# Fitting a minibinder to a Cro/CI family regulator

The surface this binder covered was mostly helical: a hydrophobic patch of phenylalanine, valine and tryptophan, bordered by proline, asparagine, glutamate and several arginines. It belonged to a Cro/CI family transcriptional regulator from Burkholderiales. All the structures and effects on binding described here came from computer prediction, not from laboratory experiments.

The target sequence: MLYKKNLYRIDASACPSGNVMNDSIDRAVKHFGSMSAMARHLGLSSYTVIQQWKIAGRVPAEHCPNIERLCGGVVRCEDLNDRVDWAFVRASAQVTS

The starting 84-residue minibinder: QAQWEKELKAIVDRLIILLLRELLKADNLKEAYREAEGKDDPAVIAMMKKVGEKEKMLMKKIAVLEKIRIKLEKAIEERKKLNQ

Predicted structure:
């Protein structure tokens, strides 16, 4: 059943599928208390970076694991970025060989 | 032509995934140290610092690859418009 799906998912269009991910970003912001607090914990230069993520409708993949950990799992990488097959990434890391 | 761009994008996508695995491992290690650490052990503190530095390096590499991936996606899209 597992097939040759690309490791990166295809965006359905150039438009963001951003309603779900913007909601997740807002939940992460609520967890930290503010965009400024979130930016500080993530080591970002300014809260406006988070505003840019909301406009894009997606968090860059490199920031997703840190956000998930700092939020205690309230938001997950899958909720923050739909361009990465996180199930594949996690399965390989967990199933150790 | 468009074939080589698709092949290169597939390689870049794979590299991003491999680096994300390393990033997740680093993040899991940070959590493990936080849970199990001795409060005063200088070796634990030094190891946590090294893990943090590796995490920042991995994030930078992923960001560079993401920029390359975006350029390749745009090139593939533009070629599709010109050809069909």
């Amino acid at each position: 059943m597992l097939y040759k799906k690309n490791l990166y998912r295809i965006d359905a269009s150039a438009c963001p599928s951003g309603n779900v991910m913007n909601d997740s970003i807002d939940r992460a912001v609520k967890h930290f208390g503010s965009m400024s607090a979130m930016a500080r914990h993530l080591g970002l230069s300014s809260y406006t970076v988070i505003q840019q993520w909301k406009i894009a409708g997606r968090v860059p993949a490199e920031h997703c694991p840190n956000i998930e950990r700092l939020c205690g799992g309230v938001v997950r990488c899958e909720d923050l970025n739909d361009r990465v097959d996180w199930a594949f990434v996690r399965a390989s890391a967990q199933v150790t060989s | 032509q468009a074939q080589w761009e698709k092949e290169l994008k597939a390689i870049v996508d794979r590299l991003i995934i491999l680096l994300l695995r390393e990033l997740l491992k680093a993040d899991n290690l940070k959590e493990a140290y936080r849970e199990a650490e001795g409060k005063d052990d200088p070796a634990v503190i030094a190891m946590m610092k090294k893990v943090g530095e590796k995490e920042k390096m991995l994030m930078k590499k992923i960001a560079v690859l993401e920029k390359i991936r975006i350029k390749l996606e745009k090139a593939i899209e533009e070629r599709k418009k010109l050809n069909q």

The binder met the target with two helices. Each trial added mutations to the best design so far, called the template, and was judged against it.

## Trial 1: p.Ile17Ala/p.Leu20Ala

On the binder's first helix, Ile17 rested against target Phe88 and Val89, and Leu20 against target Ala61, Val84, Trp86 and Val89. The prediction for p.Ile17Ala/p.Leu20Ala: a far better binder, and the new template.

Ala17 still met Phe88, while Ala20 only grazed Trp86 and Val89. Binder Arg14 and Leu18 now reached target Phe88, and binder Ile62 reached target Ala61. Smaller side chains may have let the helices settle closer, though neither alanine was tested alone.

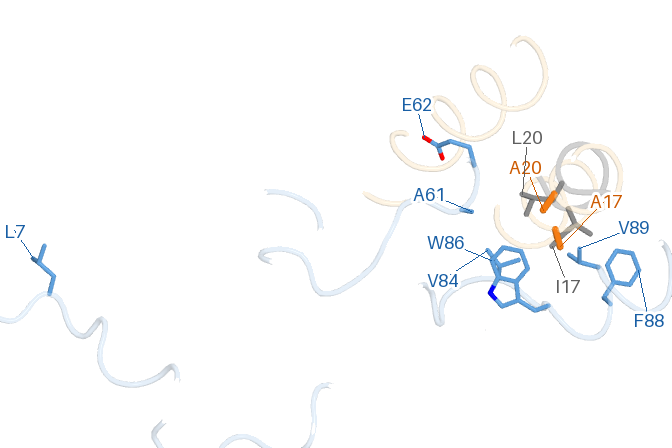
The p.Ile17Ala/p.Leu20Ala sites beside target Ala61, Val84, Trp86, Phe88 and Val89, with old side chains gray, new ones orange and target residues blue. These views use one predicted model apiece and draw its polar contacts as dashes; the discussion ignores those that don't recur across predictions.

## Trial 2: p.Leu24Met/p.Lys25Arg

Binder Leu24 lay against target Val89 and Ala93, and its neighbor Lys25 brushed target Ser92 and Ala93. The short version for p.Leu24Met/p.Lys25Arg: better predicted binding, so both mutations were carried forward.

Met24 spanned target Pro65 and Val89, Arg25 skimmed Ser92, and binder Arg14 left Phe88. Flexible methionine may have suited this hydrophobic stretch better than leucine, but the gain belonged to the pair.

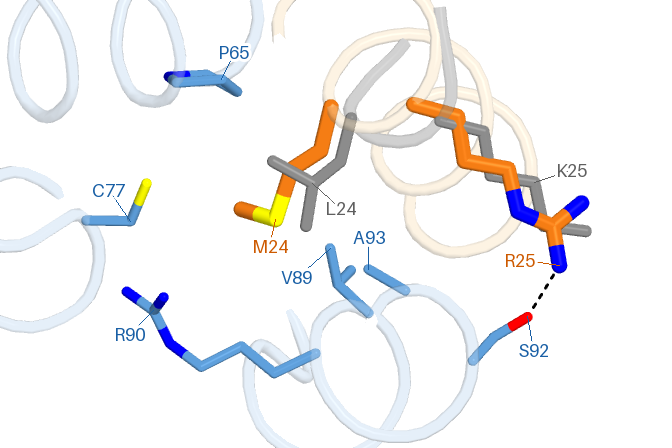
The p.Leu24Met/p.Lys25Arg sites with target Pro65, Val89, Ser92 and Ala93.

## Trial 3: p.Leu18Ile

Binder Leu18 leaned on target Phe88. Swapping in p.Leu18Ile was predicted to leave an about equally good binder, and the template stayed as it was. Ile18 touched the same ring, which apparently accepted either hydrophobic isomer.

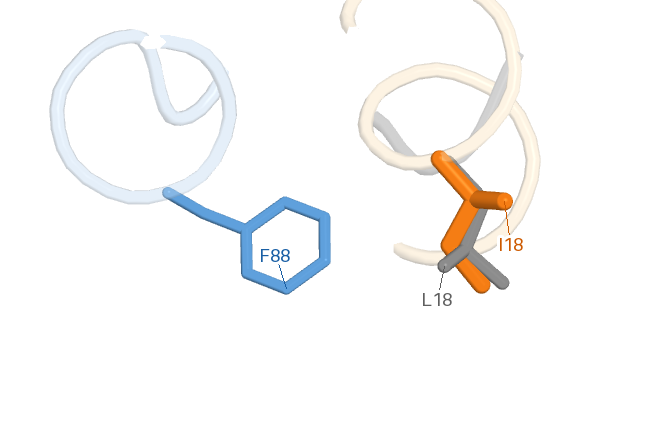
The p.Leu18Ile site beside target Phe88.

## Trial 4: p.Glu31Asp

Binder Glu31 lay along target Arg69 and formed a salt bridge with it. Computed affinity following p.Glu31Asp turned out essentially unchanged, so glutamate stayed.

Asp31 preserved both interactions, and binder Asp27 picked up target Asn66. The shorter acid seemed able to do the same job.

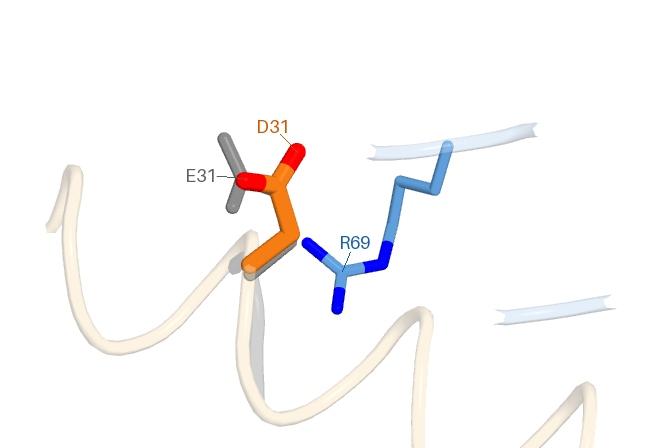
The p.Glu31Asp site beside target Arg69.

## Trial 5: p.Glu31Tyr/p.Ile62Pro

Binder Glu31 paired with target Arg69, while Ile62, on the binder's second helix, sat against target Ala61 and Glu62. The forecast for p.Glu31Tyr/p.Ile62Pro: a far worse binder.

Tyr31 touched Arg69 without a salt bridge, Pro62 kept only Glu62, and binder Leu23 lost target Pro65. Proline lacks the backbone hydrogen bond donor a helix relies on, making it a plausible culprit, but the lost charge could also have mattered.

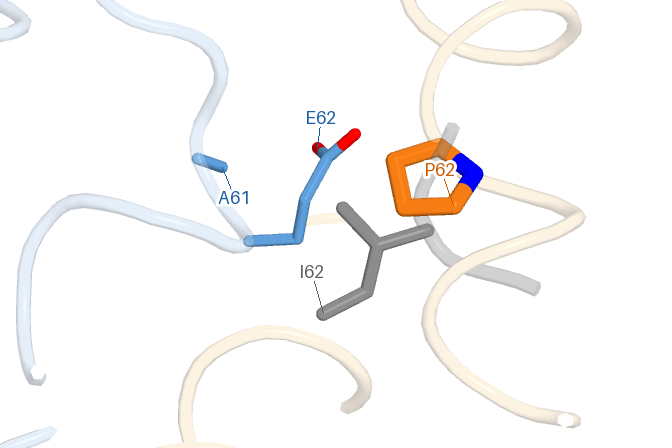
The p.Ile62Pro site with target Ala61 and Glu62.

## Trial 6: p.Arg21Lys/p.Arg69Met

Binder Arg21 stretched across target Phe88, Val89 and Ser92, hydrogen bonding to the serine. The binder's own Arg69 lay against target Arg83 and bonded to its backbone. In short, p.Arg21Lys/p.Arg69Met gave far worse predicted binding.

Lys21 lost Phe88 and the hydrogen bond, and Met69 hardly reached Arg83. The salt bridge from binder Glu31 also disappeared. Arginine's combination of reach and hydrogen bonding probably mattered at one or both sites.

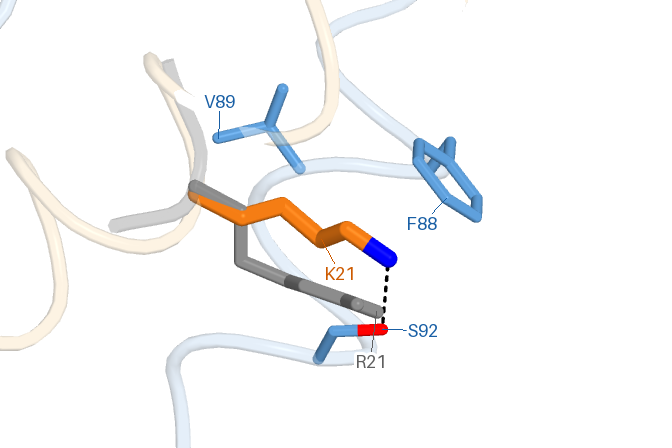
The p.Arg21Lys site with target Phe88, Val89 and Ser92.

## Trial 7: p.Ala17Val

Binder Ala17 touched target Phe88. Swapping in p.Ala17Val left a design expected to bind more weakly.

Val17 still met Phe88, and binder Met24 even gained target Trp86 and Arg90, so the contacts did not explain the decline. Branched valine may have crowded the site or suited the helix less well.

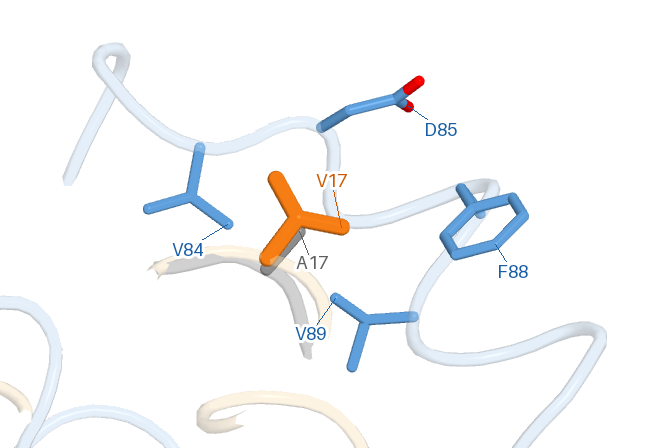
The p.Ala17Val site with target Val84, Asp85, Phe88 and Val89.

## Trial 8: p.Leu23Lys/p.Ala63Gly

Binder Leu23 nestled against target Glu62 and Pro65, and binder Ala63 just brushed that glutamate. Modelled affinity following p.Leu23Lys/p.Ala63Gly turned out much lower.

The binder shifted on the target. Lys23 traded the leucine's packing for a hydrogen bond to target Asn66, and binder Asp27 lost its salt bridge to target Arg69. A charge at a hydrophobic contact, a helix loosened by glycine, or both could have been responsible.

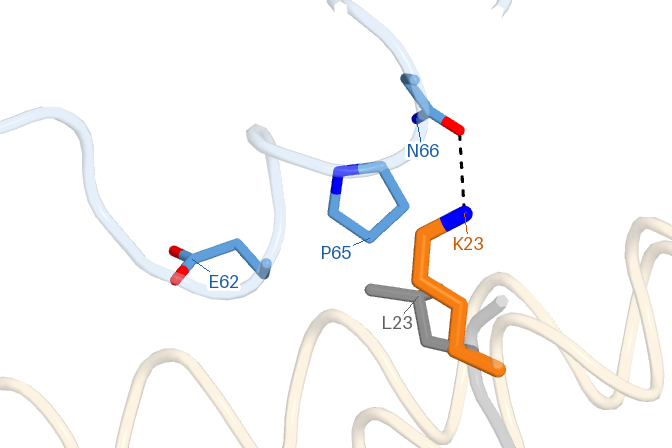
The p.Leu23Lys site with target Glu62, Pro65 and Asn66.

## Trial 9: p.Arg69Glu

Binder Arg69 bonded to the backbone of target Arg83, placing two positive charges close together. The prediction for p.Arg69Glu: a worse binder.

Glu69 made salt bridges with target Arg58 and Arg83, but gave up the backbone bond and the packing. Those interactions seemed to be worth more here than complementary charges.

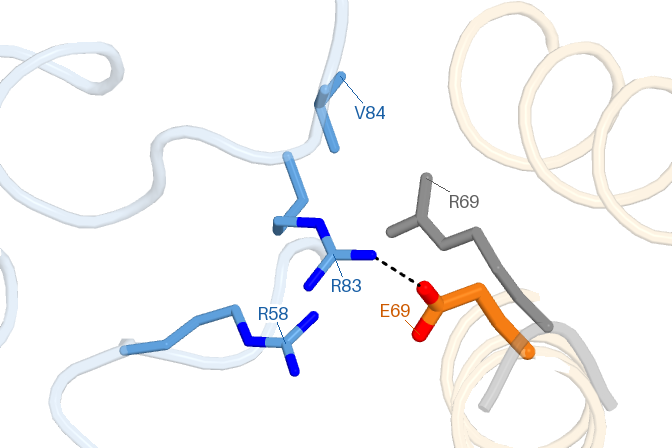
The p.Arg69Glu site with target Arg58, Arg83 and Val84.

## Trial 10: p.Arg69Asn/p.Glu73Tyr

Binder Arg69 and Glu73 both held target Arg83, the latter through a salt bridge. The short version for p.Arg69Asn/p.Glu73Tyr: worse expected binding.

Neither new residue kept a stable contact with the target. Releasing Arg83 was the likely cost, though each mutation's share remained unknown.

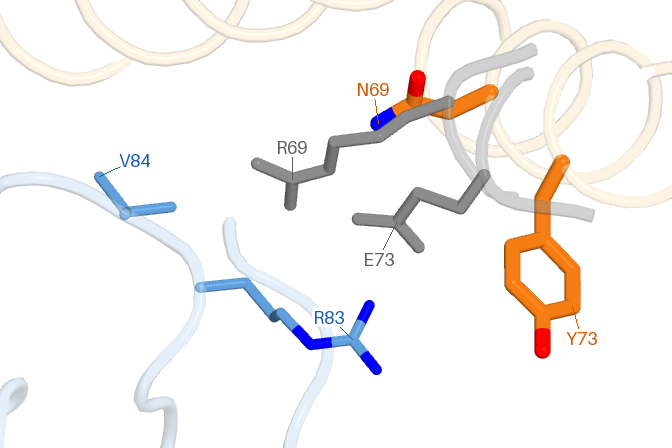
The p.Arg69Asn/p.Glu73Tyr sites with target Arg83 and Val84.

## Trial 11: p.Glu55Ser/p.Glu66Arg

Binder Glu55 had no consistent partner. Binder Glu66 rested on target Ala61 and hydrogen bonded to its backbone, near the like charge of target Glu62. Swapping in p.Glu55Ser/p.Glu66Arg left a far weaker binder in the prediction.

The variant could not be placed reliably on the target, so its contacts were unknown. Arginine cannot replace glutamate as a hydrogen bond acceptor, which offered one possible reason, but a role for Ser55 could not be excluded.

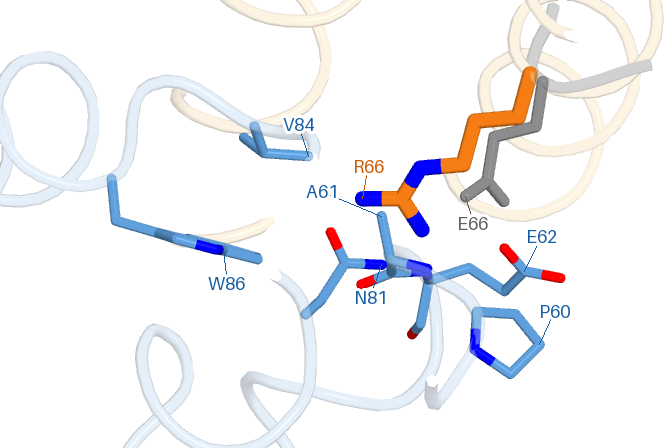
The p.Glu66Arg site, with the variant overlaid on the template's pose, near target Pro60, Ala61 and Glu62.

## Trial 12: p.Lys30Gln

Binder Lys30 sat near another positive charge, target Arg69. Predicted affinity following p.Lys30Gln turned out lower.

Gln30 made no lasting contact, and binder Glu31 stopped packing against that arginine. Lysine may have helped position the glutamate, but the contacts gave no firm explanation.

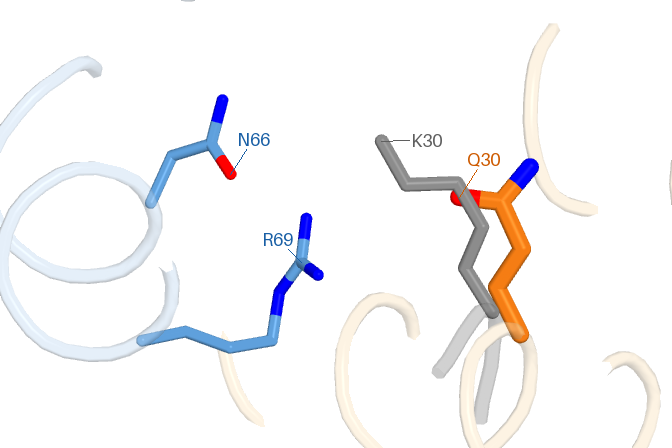
The p.Lys30Gln site with target Asn66 and Arg69.

## Trial 13: p.Glu66Trp

Binder Glu66 held target Ala61 through packing and a backbone hydrogen bond. The computed verdict on p.Glu66Trp: a far worse binder.

The binder adopted a different pose, with Trp66 against target Pro65, Cys77, Trp86, Val89 and Ala93. The bulky ring probably could not fill the glutamate's polar role and favored the hydrophobic patch instead.

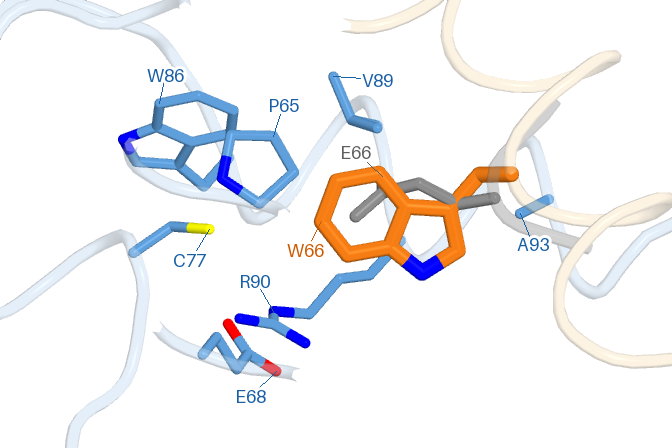
The p.Glu66Trp site, with the old binder overlaid on the new pose, among target Pro65, Cys77, Trp86, Val89 and Ala93.

## Trial 14: p.Arg25Tyr

Binder Arg25 made only glancing contact with target Ser92. In brief, p.Arg25Tyr meant far worse predicted binding.

Tyr25 found no steady partner, and the binder docked differently. So light an original contact did not account for so large an effect.

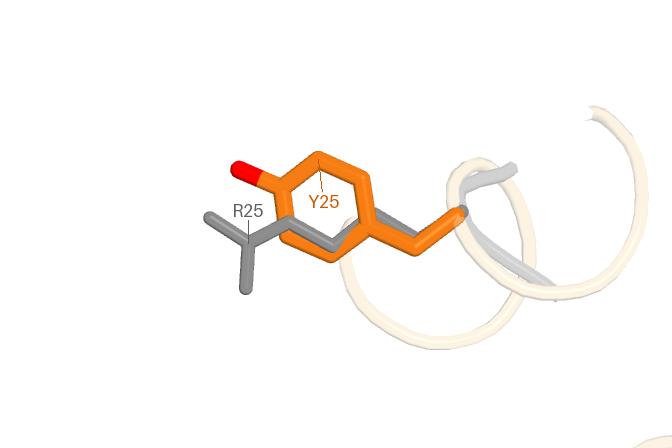
The p.Arg25Tyr site, with the old binder overlaid on the new pose and no target residue near enough to draw.

## Trial 15: p.Met59Ser

Binder Met59 covered target Glu62 and His63. Swapping in p.Met59Ser was predicted to leave a weaker binder. Ser59 retained only Glu62, presumably being too short to reach the histidine.

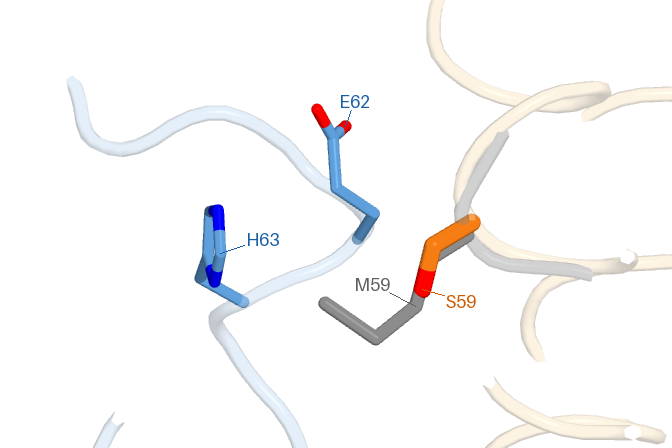
The p.Met59Ser site with target Glu62 and His63.

## Trial 16: p.Asp27Val

Binder Asp27 touched target Arg69 and formed a salt bridge with it. Computed affinity following p.Asp27Val turned out higher, and this design became the template.

Val27 fitted against target Pro65, Asn66 and Arg69. Binder Met24 gained target Arg90, and binder Glu55 hydrogen bonded to target Asn66. Broader packing and the new bond apparently outweighed the lost salt bridge.

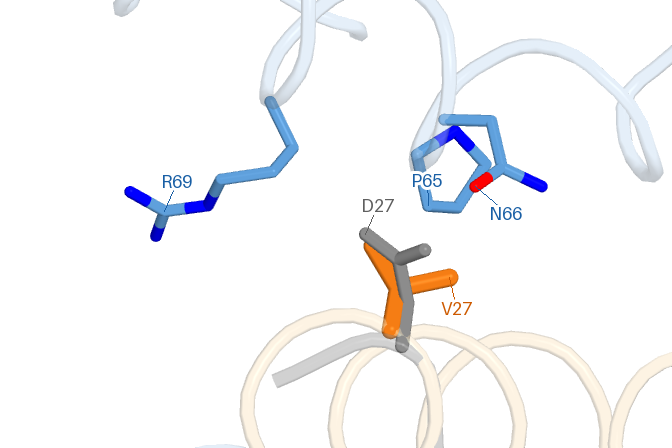
The p.Asp27Val site with target Pro65, Asn66 and Arg69.

## Trial 17: p.Val27Tyr/p.Ile62Val

Binder Val27 contacted target Pro65, Asn66 and Arg69, while binder Ile62 met target Ala61 and Glu62. The prediction for p.Val27Tyr/p.Ile62Val: a worse binder.

Tyr27 kept only Asn66, and binder Glu55 lost its hydrogen bond. Val62 retained both partners, which suggested that tyrosine's bulk was the problem, although the mutations were not separated.

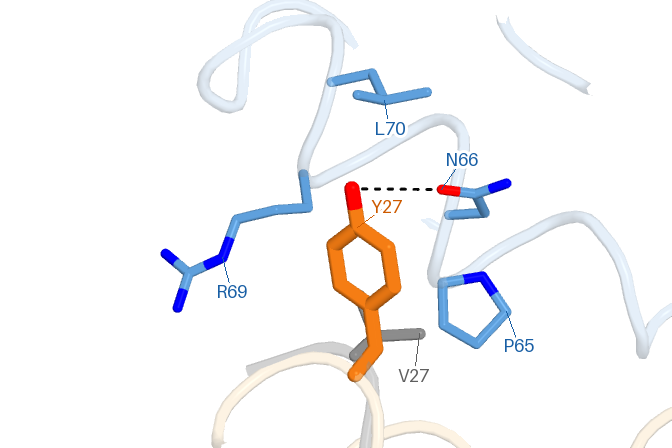
The p.Val27Tyr site with target Pro65, Asn66, Arg69 and Leu70.

## The final design

The best design came from trial 16 and carried p.Ile17Ala/p.Leu20Ala/p.Leu24Met/p.Lys25Arg/p.Asp27Val. It was predicted to bind far better than the starting design, with a confidently modelled interface.

Its sequence: QAQWEKELKAIVDRLIALLARELMRAVNLKEAYREAEGKDDPAVIAMMKKVGEKEKMLMKKIAVLEKIRIKLEKAIEERKKLNQ

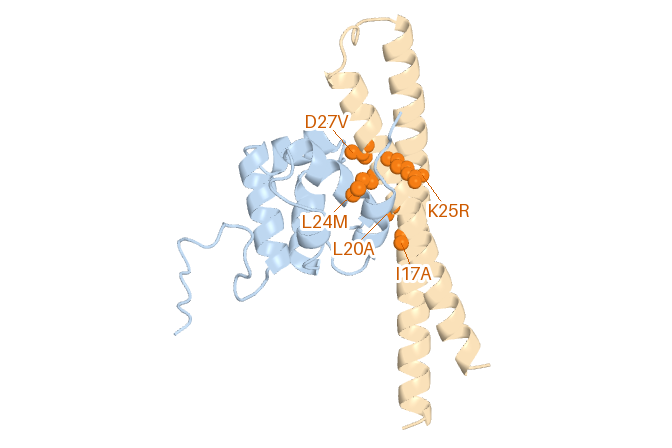
The whole final complex, with the target pale blue, the binder pale orange and side chains that differ from the start as orange spheres.

## What this target wants from a binder

On the binder's first helix, the predictions favored small residues facing the hydrophobic patch around target Phe88 and Val89: alanine at 17 and, tested only alongside it, at 20. Around them they favored leucine or isoleucine at 18, Leu23, the Met24 and Arg25 pair, and Arg21 bonding to target Ser92. Near target Arg69, compact valine beat aspartate at binder position 27, lysine beat glutamine at 30, and either acid served at 31.

On the second helix, the favored design used Met59 and Ile62 to cover target Ala61 through His63, and Glu55 to bond to target Asn66. Binder Glu66 and Arg69 hydrogen bonded to the target's backbone at Ala61 and Arg83, and binder Glu73 added a salt bridge to Arg83.

The predictions argued against aromatic rings at binder positions 25 and 66, valine at 17 and a short side chain at 59. Combinations that put proline or glycine in the second helix, lysine at 23 or tyrosine at 27 also fared poorly. Nearby like charges were not reason enough to mutate a residue, since every variant that replaced binder Lys30, Glu66 or Arg69 had lower predicted affinity.